# A minibinder against Xaa-Pro aminopeptidase

Target, Xaa-Pro aminopeptidase from Actinomycetes: MNELSEPVHYLDHWQGAHSPRTLPVSGTFSPVQRRVYDAVHEAQEAGIAAVAPGARYRDFHDAAQRYLTARLVEWGFIEGPVERAYELGLQRRFTMAGTGHMLGLDVHDCAQARSESYVDGVLEPGMCLTVEPGLYFQPDDLTVPPEYRGVGVRIEDDLVVTADGNENLSAALPRSAPEVEDWMARLTR

Starting binder, 64 residues: QDQLMEVDPISKKIRNKKGERLYSHDLVVYGFDEDGNKVERSSGSMVTKDKKDILKFLSELLLR

Structure prediction before any mutation:
């Protein structure tokens, strides 16, 4: 049990960030849930791999979104080829508009202007951001097979840009499907 | 078998008066109703010395 008290001083440089995880209530993903989960997890890995000093802010978004686009084409839910589908934004029918955002920015009305200014920017050591791809299939979307309808997965990690890459601040949480299922199995013992 | 849930920890790096590194966590657990809307199932807060202690807190919140 944590014995630390409320009188700690807040000295950090950012406001905090979400680290959402999608979990199977039963403890085991169904085959379709697993397929969607793995696609989101791999898209996230592609996004995280693009976060490094010298990279553009948009590079992690493009990496994750292109991966998801390729999966959606492979599954037959959007028309390929992948490069054209991504150019047209066809994946957006099933994804969120953004794959992440900078941390420590003011979320008031001024945040929109700051977002625009850093989208073209180059990542530098000390910057913090989220990588949070997701896939969502609406319950009433008759254009996909019934087993996909209502499935939604989002996985979010918080990163700090380092001198030679990034540090994943969310690493303590289970993230791969096997890690999630193993952790859920321990909860039911 | 179509039931998923979303857990949403918000974590901050903080320091106590002695300068020790601590982690403040707020957690929300969401389920989904039949229409697909998120519904809060539980929530809580904890300060820990080790990042990995959030797994113990999450386990406690889910098992309550």
């Amino acid at each position: 049990m944590n014995e630390l008290s409320e009188p700690v001083h807040y000295l950090d440089h950012w406001q905090g960030a979400h680290s959402p995880r999608t979990l199977p209530v039963s403890g085991t993903f169904s085959p379709v849930q697993r397929r969607v989960y793995d696609a989101v997890h791999e898209a996230q890995e592609a996004g995280i791999a693009a976060v490094a000093p010298g990279a553009r802010y948009r590079d992690f978004h493009d990496a994750a979104q292109r991966y998801l686009t390729a999966r959606l084409v492979e599954w037959g839910f959007i028309e390929g080829p992948v490069e054209r589908a991504y150019e047209l934004g066809l994946q957006r029918r099933f994804t969120m508009a953004g794959t992440g955002h900078m941390l420590g920015l003011d979320v008031h009305d001024c945040a929109q202007a700051r977002s625009e200014s850093y989208v073209d920017g180059v990542l530098e050591p000390g910057m913090c951001l989220t990588v949070e791809p997701g896939l969502y299939f609406q319950p009433d979307d008759l254009t996909v097979p019934p087993e996909y309808r209502g499935v939604g997965v989002r996985i979010e990690d918080d990163l700090v840009v380092t001198a030679d890459g990034n540090e994943n601040l969310s690493a303590a949480l289970p993230r791969s499907a096997p890690e999630v299922e193993d952790w859920m199995a321990r909860l039911t013992r | 078998q179509d039931q998923l849930m979303e857990v949403d920890p918000i974590s901050k790096k903080i320091r106590n008066k002695k300068g020790e590194r601590l982690y403040s966590h707020d957690l929300v657990v969401y389920g989904f109703d039949e229409d697909g809307n998120k519904v809060e199932r539980s929530s809580g807060s904890m300060v820990t010395k080790d990042k990995k202690d959030i797994l113990k807190f999450l386990s406690e919140l889910l098992l309550r």

In the starting model, the binder's first strand and the loop before it formed backbone hydrogen bonds with target S19, R21, L23 and V25. Binder E6 made a salt bridge with target R154, and the binder's helix rested on a nonpolar patch of target L173, P174, W183 and L187. All structures here were computed, and every effect on binding is a prediction rather than a measurement.

## The paired strand and its surroundings

The first variant combined Q3H, L58K and L63H, and predicted binding was weaker than for the starting design. Binder Q3 had lain against target V25, L58 against target W183 and L63 against target L187. Charged or polar side chains may suit that nonpolar patch poorly, but the variant could not be placed reliably, so its contacts were unknown.

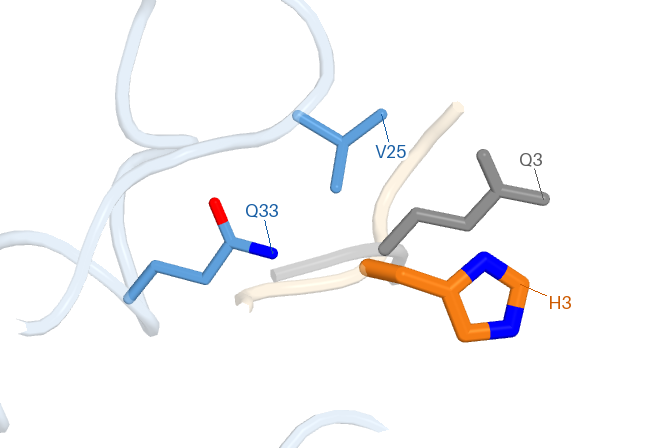
Q3H near target V25 and Q33, with the old side chain gray, the new one orange and target residues blue. These views use one predicted model apiece and draw its polar contacts as dashes; the discussion ignores those that don't recur across predictions.

L4M, I10K and L62V left predicted binding about the same, and the starting design stayed. Binder L4 had nestled among target T22, P24, F29 and Q33, I10 against target G16 to H18, and L62 against target W183 and L187. The new pose was too uncertain to show whether those contacts survived.

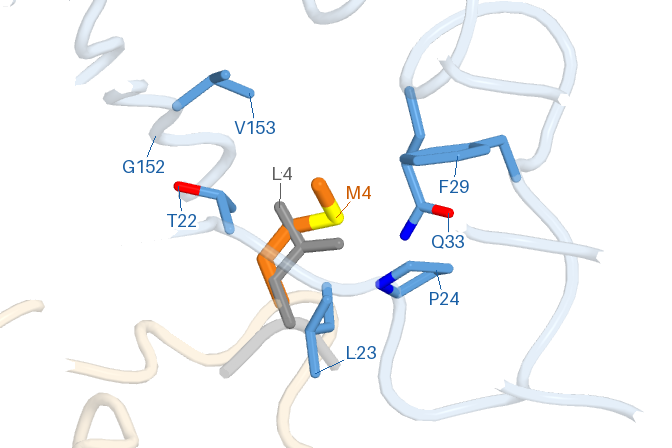
L4M among target T22, P24, F29 and Q33.

Together, E6P, R15Q and L55A were predicted to destabilize the complex. They removed the acid that paired with target R154 and shortened side chains that had touched target L11 and P174. Proline also lacks the backbone NH used in strand pairing. Any of these could have mattered, and no dependable pose emerged to distinguish them.

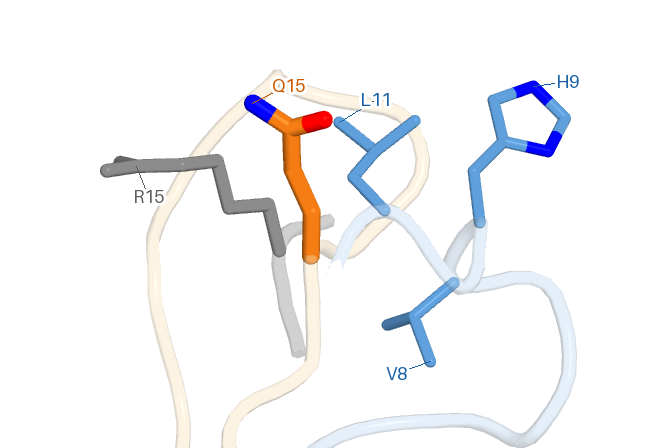
R15Q near target V8, H9 and L11, with the variant laid onto the earlier design's pose.

With D8E and I10T, predicted binding was stronger, and this variant became the running best. Binder D8 had hydrogen-bonded to target H18. The longer E8 lay along target H18 and P20 and reached R154 for a salt bridge, while binder T10 traded isoleucine's packing for a hydrogen bond to target H18. The pair may have worked by adding a charge interaction while keeping the histidine partnered. Elsewhere, binder S59 took over from L63 against target L187.

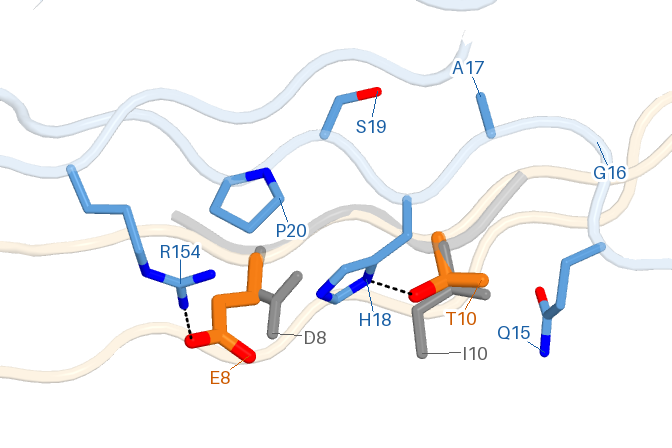
D8E and I10T with target H18, P20 and R154.

## The strand's ends and the target's G150 region

D2N, Q3G and S59D made little difference to predicted binding and were not kept. Binder N2 retained a backbone hydrogen bond to target Q33 and added one to the backbone of target G150. Binder G3 kept its backbone bond to target V25 but lost the packing there, and D59 touched target L187 as serine had. Lost contacts with target P24 and L173 may have offset the gain.

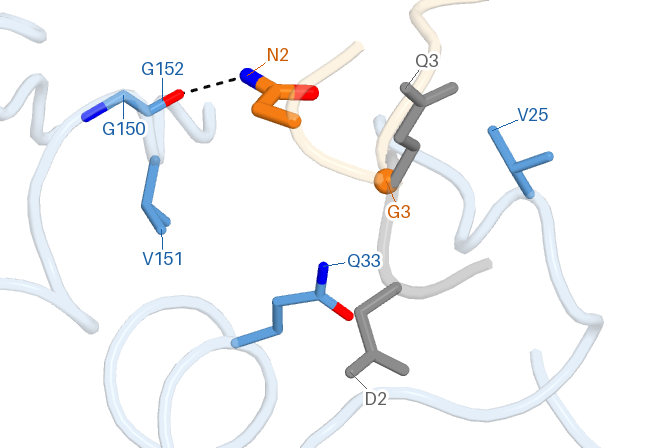
Q3G and D2N near target V25, Q33 and G150.

Predicted binding was also essentially unchanged by K13Y and G36R, so the running best stood. Both positions had only grazed the target. Binder Y13 now met target W14, and R36 lay against target P139 and G150, hydrogen-bonding to the latter's backbone. These added contacts did not explain the flat result.

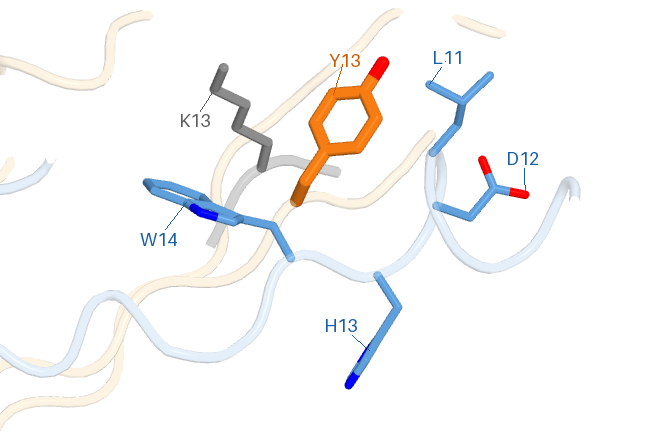
K13Y beside target D12 and W14.

The variant carrying Q3L and M5F was predicted to destabilize the complex. Binder Q3 and M5 had paired with the backbones of target V25 and L23, with methionine's side chain against both. A rigid ring may fit there less easily than flexible methionine, but the pose was unreliable and neither replacement was tested alone.

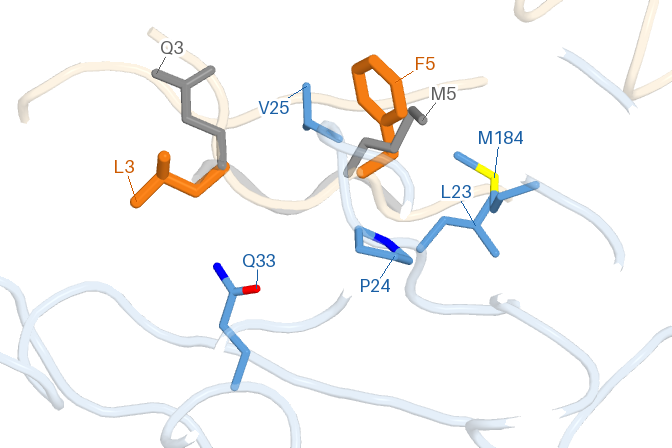
M5F and Q3L near target L23, V25 and M184.

Q3G with K13P strengthened predicted binding, and both were carried forward. Binder G3 again kept just the backbone bond to target V25. Where K13 had brushed target D12, P13 rested on target Q15, and binder L63 regained target L187. Proline may have steadied the local backbone. Since Q3G had also appeared in a neutral variant, its share was unclear.

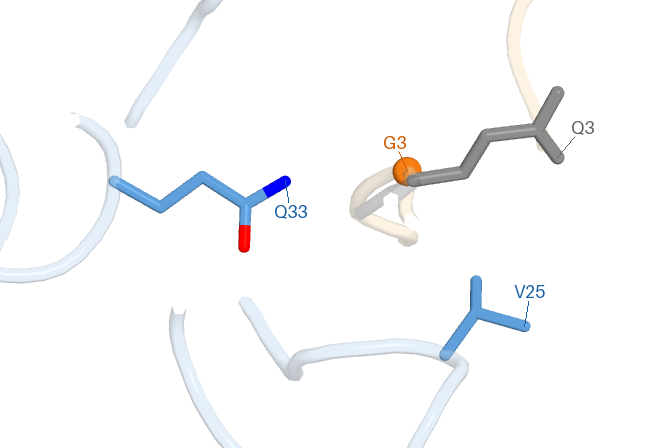
Q3G beside target V25 and Q33.

## The helix, the strand's middle and the target's P139 loop

N16K, K17G and L55F gave weaker predicted binding. Binder positions 16 and 17 had no lasting target contact before or after. L55 had touched target L173 and P174, whereas F55 kept only L173, and binder L62 lost target W183. The bulkier ring may have unsettled the helix.

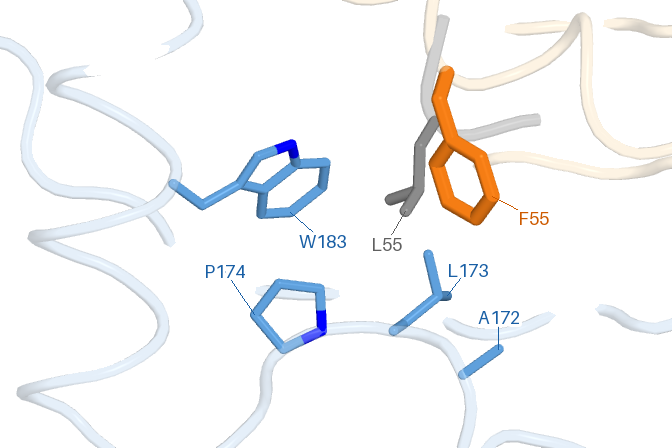
L55F near target L173, P174 and W183.

Combining M5R and E6L was predicted to destabilize the complex. Binder R5 kept its backbone bond to target L23 but no longer packed against that leucine, and L6 could not form the salt bridge to target R154. Binder V7 also lost its packing with target R21. The likely cost was putting charge on a nonpolar surface while removing it beside an arginine.

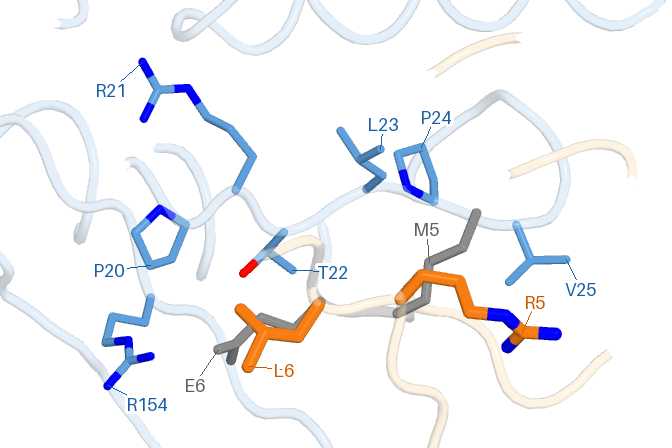
M5R and E6L with target L23, V25 and R154.

G31N and G36N were predicted to stabilize the complex and joined the running best. Binder position 31 still made no steady contact, while N36 settled against target P139 and G150. Arginine had reached the same residues in a neutral variant, so contact alone seems insufficient. The smaller amide may fit better, or N31 may have helped the binder's own fold.

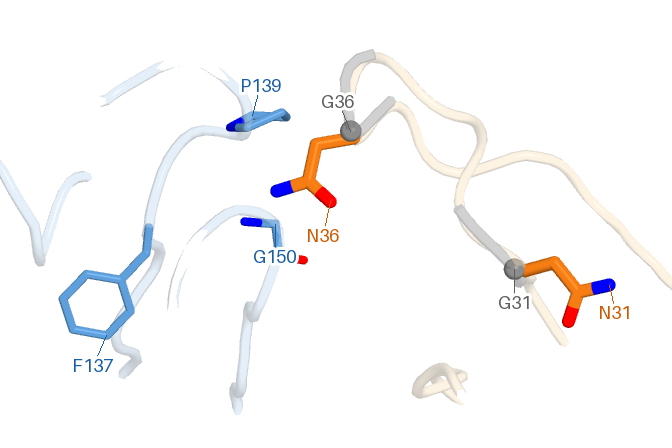
G36N and G31N, with target F137, P139 and G150.

Predicted binding was far weaker with R15F, K17Y and E34M. Binder F15 gained contact with target L11, Y17 found no steady partner, and M34 skimmed target P139 as glutamate had. The contacts did not account for so large a loss.

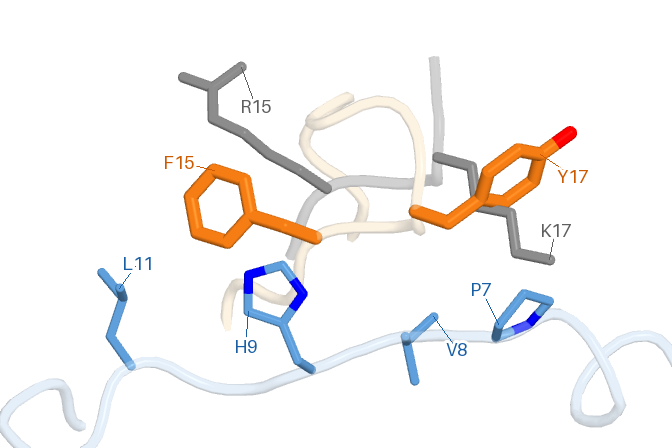
R15F and K17Y, with target P7, V8, H9 and L11.

Q1S, L55Q and S59D produced stronger predicted binding, and all were kept. Binder S1 stayed at the fringe, and Q55 held target L173 but let go of P174. Binder D59 hydrogen-bonded to target W183 and lay against L187, while binder L62 gained target L23. A carboxylate can accept a bond from tryptophan's ring NH, which may have helped. S59D had not made that bond in the earlier neutral variant, so its value may depend on its neighbors.

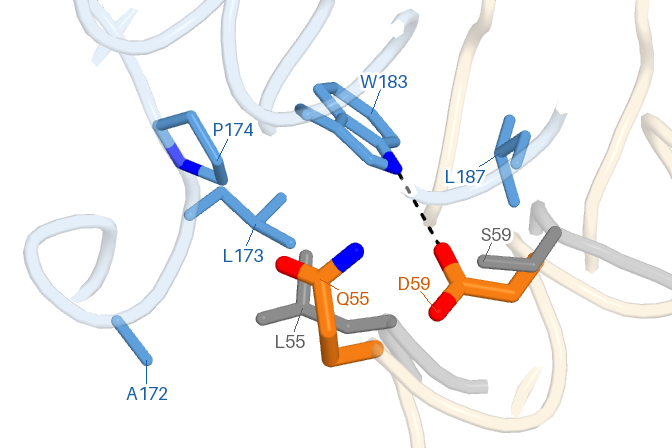
L55Q and S59D near target L173, W183 and L187.

## The binder's N-terminal segment and third strand

L4Q, N16L and D59E were predicted to destabilize the complex greatly. Binder L4 had occupied the site lined by target T22, P24, F29 and Q33, D59 had bonded to target W183, and N16 had lacked a steady contact. Because methionine at position 4 had been tolerated, losing nonpolar character there was a plausible cause. Without a trustworthy pose, the other replacements could not be excluded.

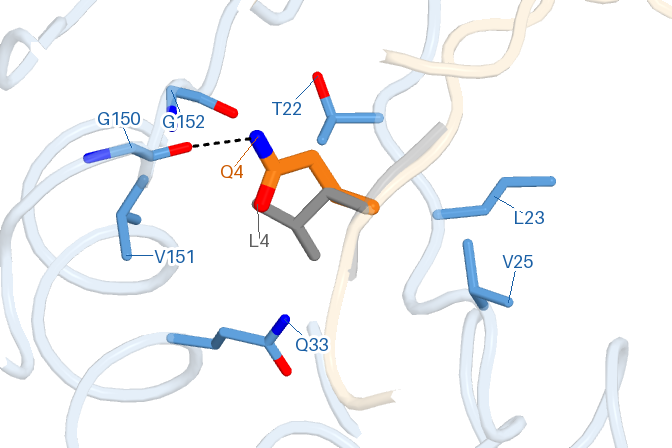
L4Q among target T22, V25, Q33 and G152.

With D2N, S43K and T48S, predicted binding was stronger, giving a new running best. Binder N2 again added packing and a hydrogen bond to the backbone of target G150, while positions 43 and 48 had no steady contact. Binder K51 gained a bond to the backbone of target L169, and binder L4 lost target P24. D2N had made the same contacts in a neutral variant, so it could not take sole credit.

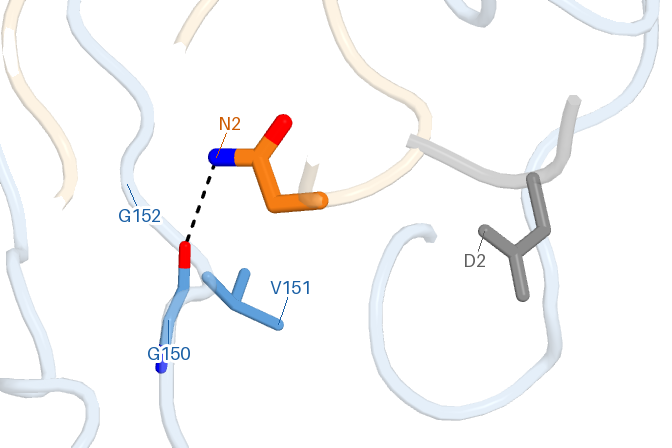
D2N beside target G150, V151 and G152, with the old binder laid onto the new pose.

D35K and S45T made predicted binding far weaker. Binder D35 had only brushed target P139, and S45 had no steady partner. The charge reversal may have disturbed the binder's loop, but the variant's placement was uncertain and the old contacts offered no explanation.

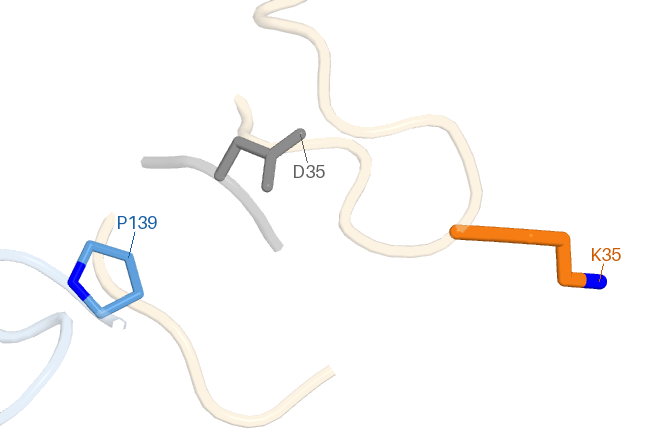
D35K near target P139, with the variant laid onto the earlier design's pose.

## The whole interface

The best design carried Q1S, D2N, Q3G, D8E, I10T, K13P, G31N, G36N, S43K, T48S, L55Q and S59D. Its interface was modeled with confidence, and its predicted binding was far stronger than the starting design's.

Final binder: SNGLMEVEPTSKPIRNKKGERLYSHDLVVYNFDEDNNKVERSKGSMVSKDKKDIQKFLDELLLR

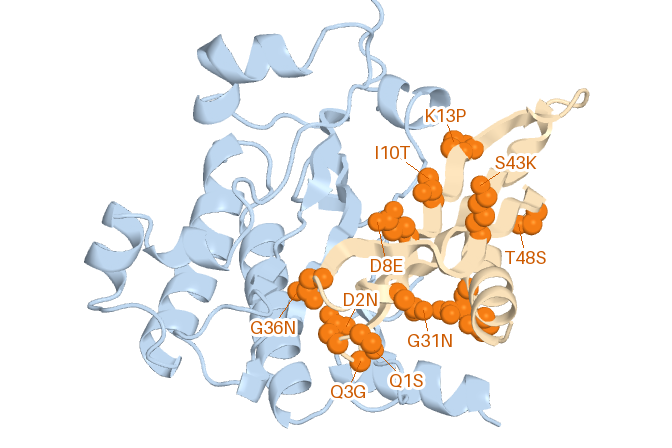
The final complex, with the target pale blue, the binder pale orange and side chains that differ from the start as orange spheres.

The predictions favor a binder whose positions 3, 5, 7, 9 and 11 pair with the backbone of target V25, L23, R21, S19 and A17. Along that segment, they favor nonpolar side chains at 4, 5 and 7, glutamates at 6 and 8 facing target R154, and a small hydrogen-bonding residue at 10 for target H18. Glycine sufficed at binder position 3, proline suited 13, and asparagines at 2 and 36 met target G150. On the helix, the favored arrangement has leucines at 58, 62 and 63 over target W183 and L187, with binder Q55 and D59 alongside.

The predictions argue against losing the acid at binder position 6, placing polar or charged residues at 4, 5, 58 or 63, using phenylalanine at 5 or 55, and reversing the charge at 35. The combination R15F, K17Y and E34M also fared badly despite adding contact. Every replacement came with others, so each preference for a single position remains an inference.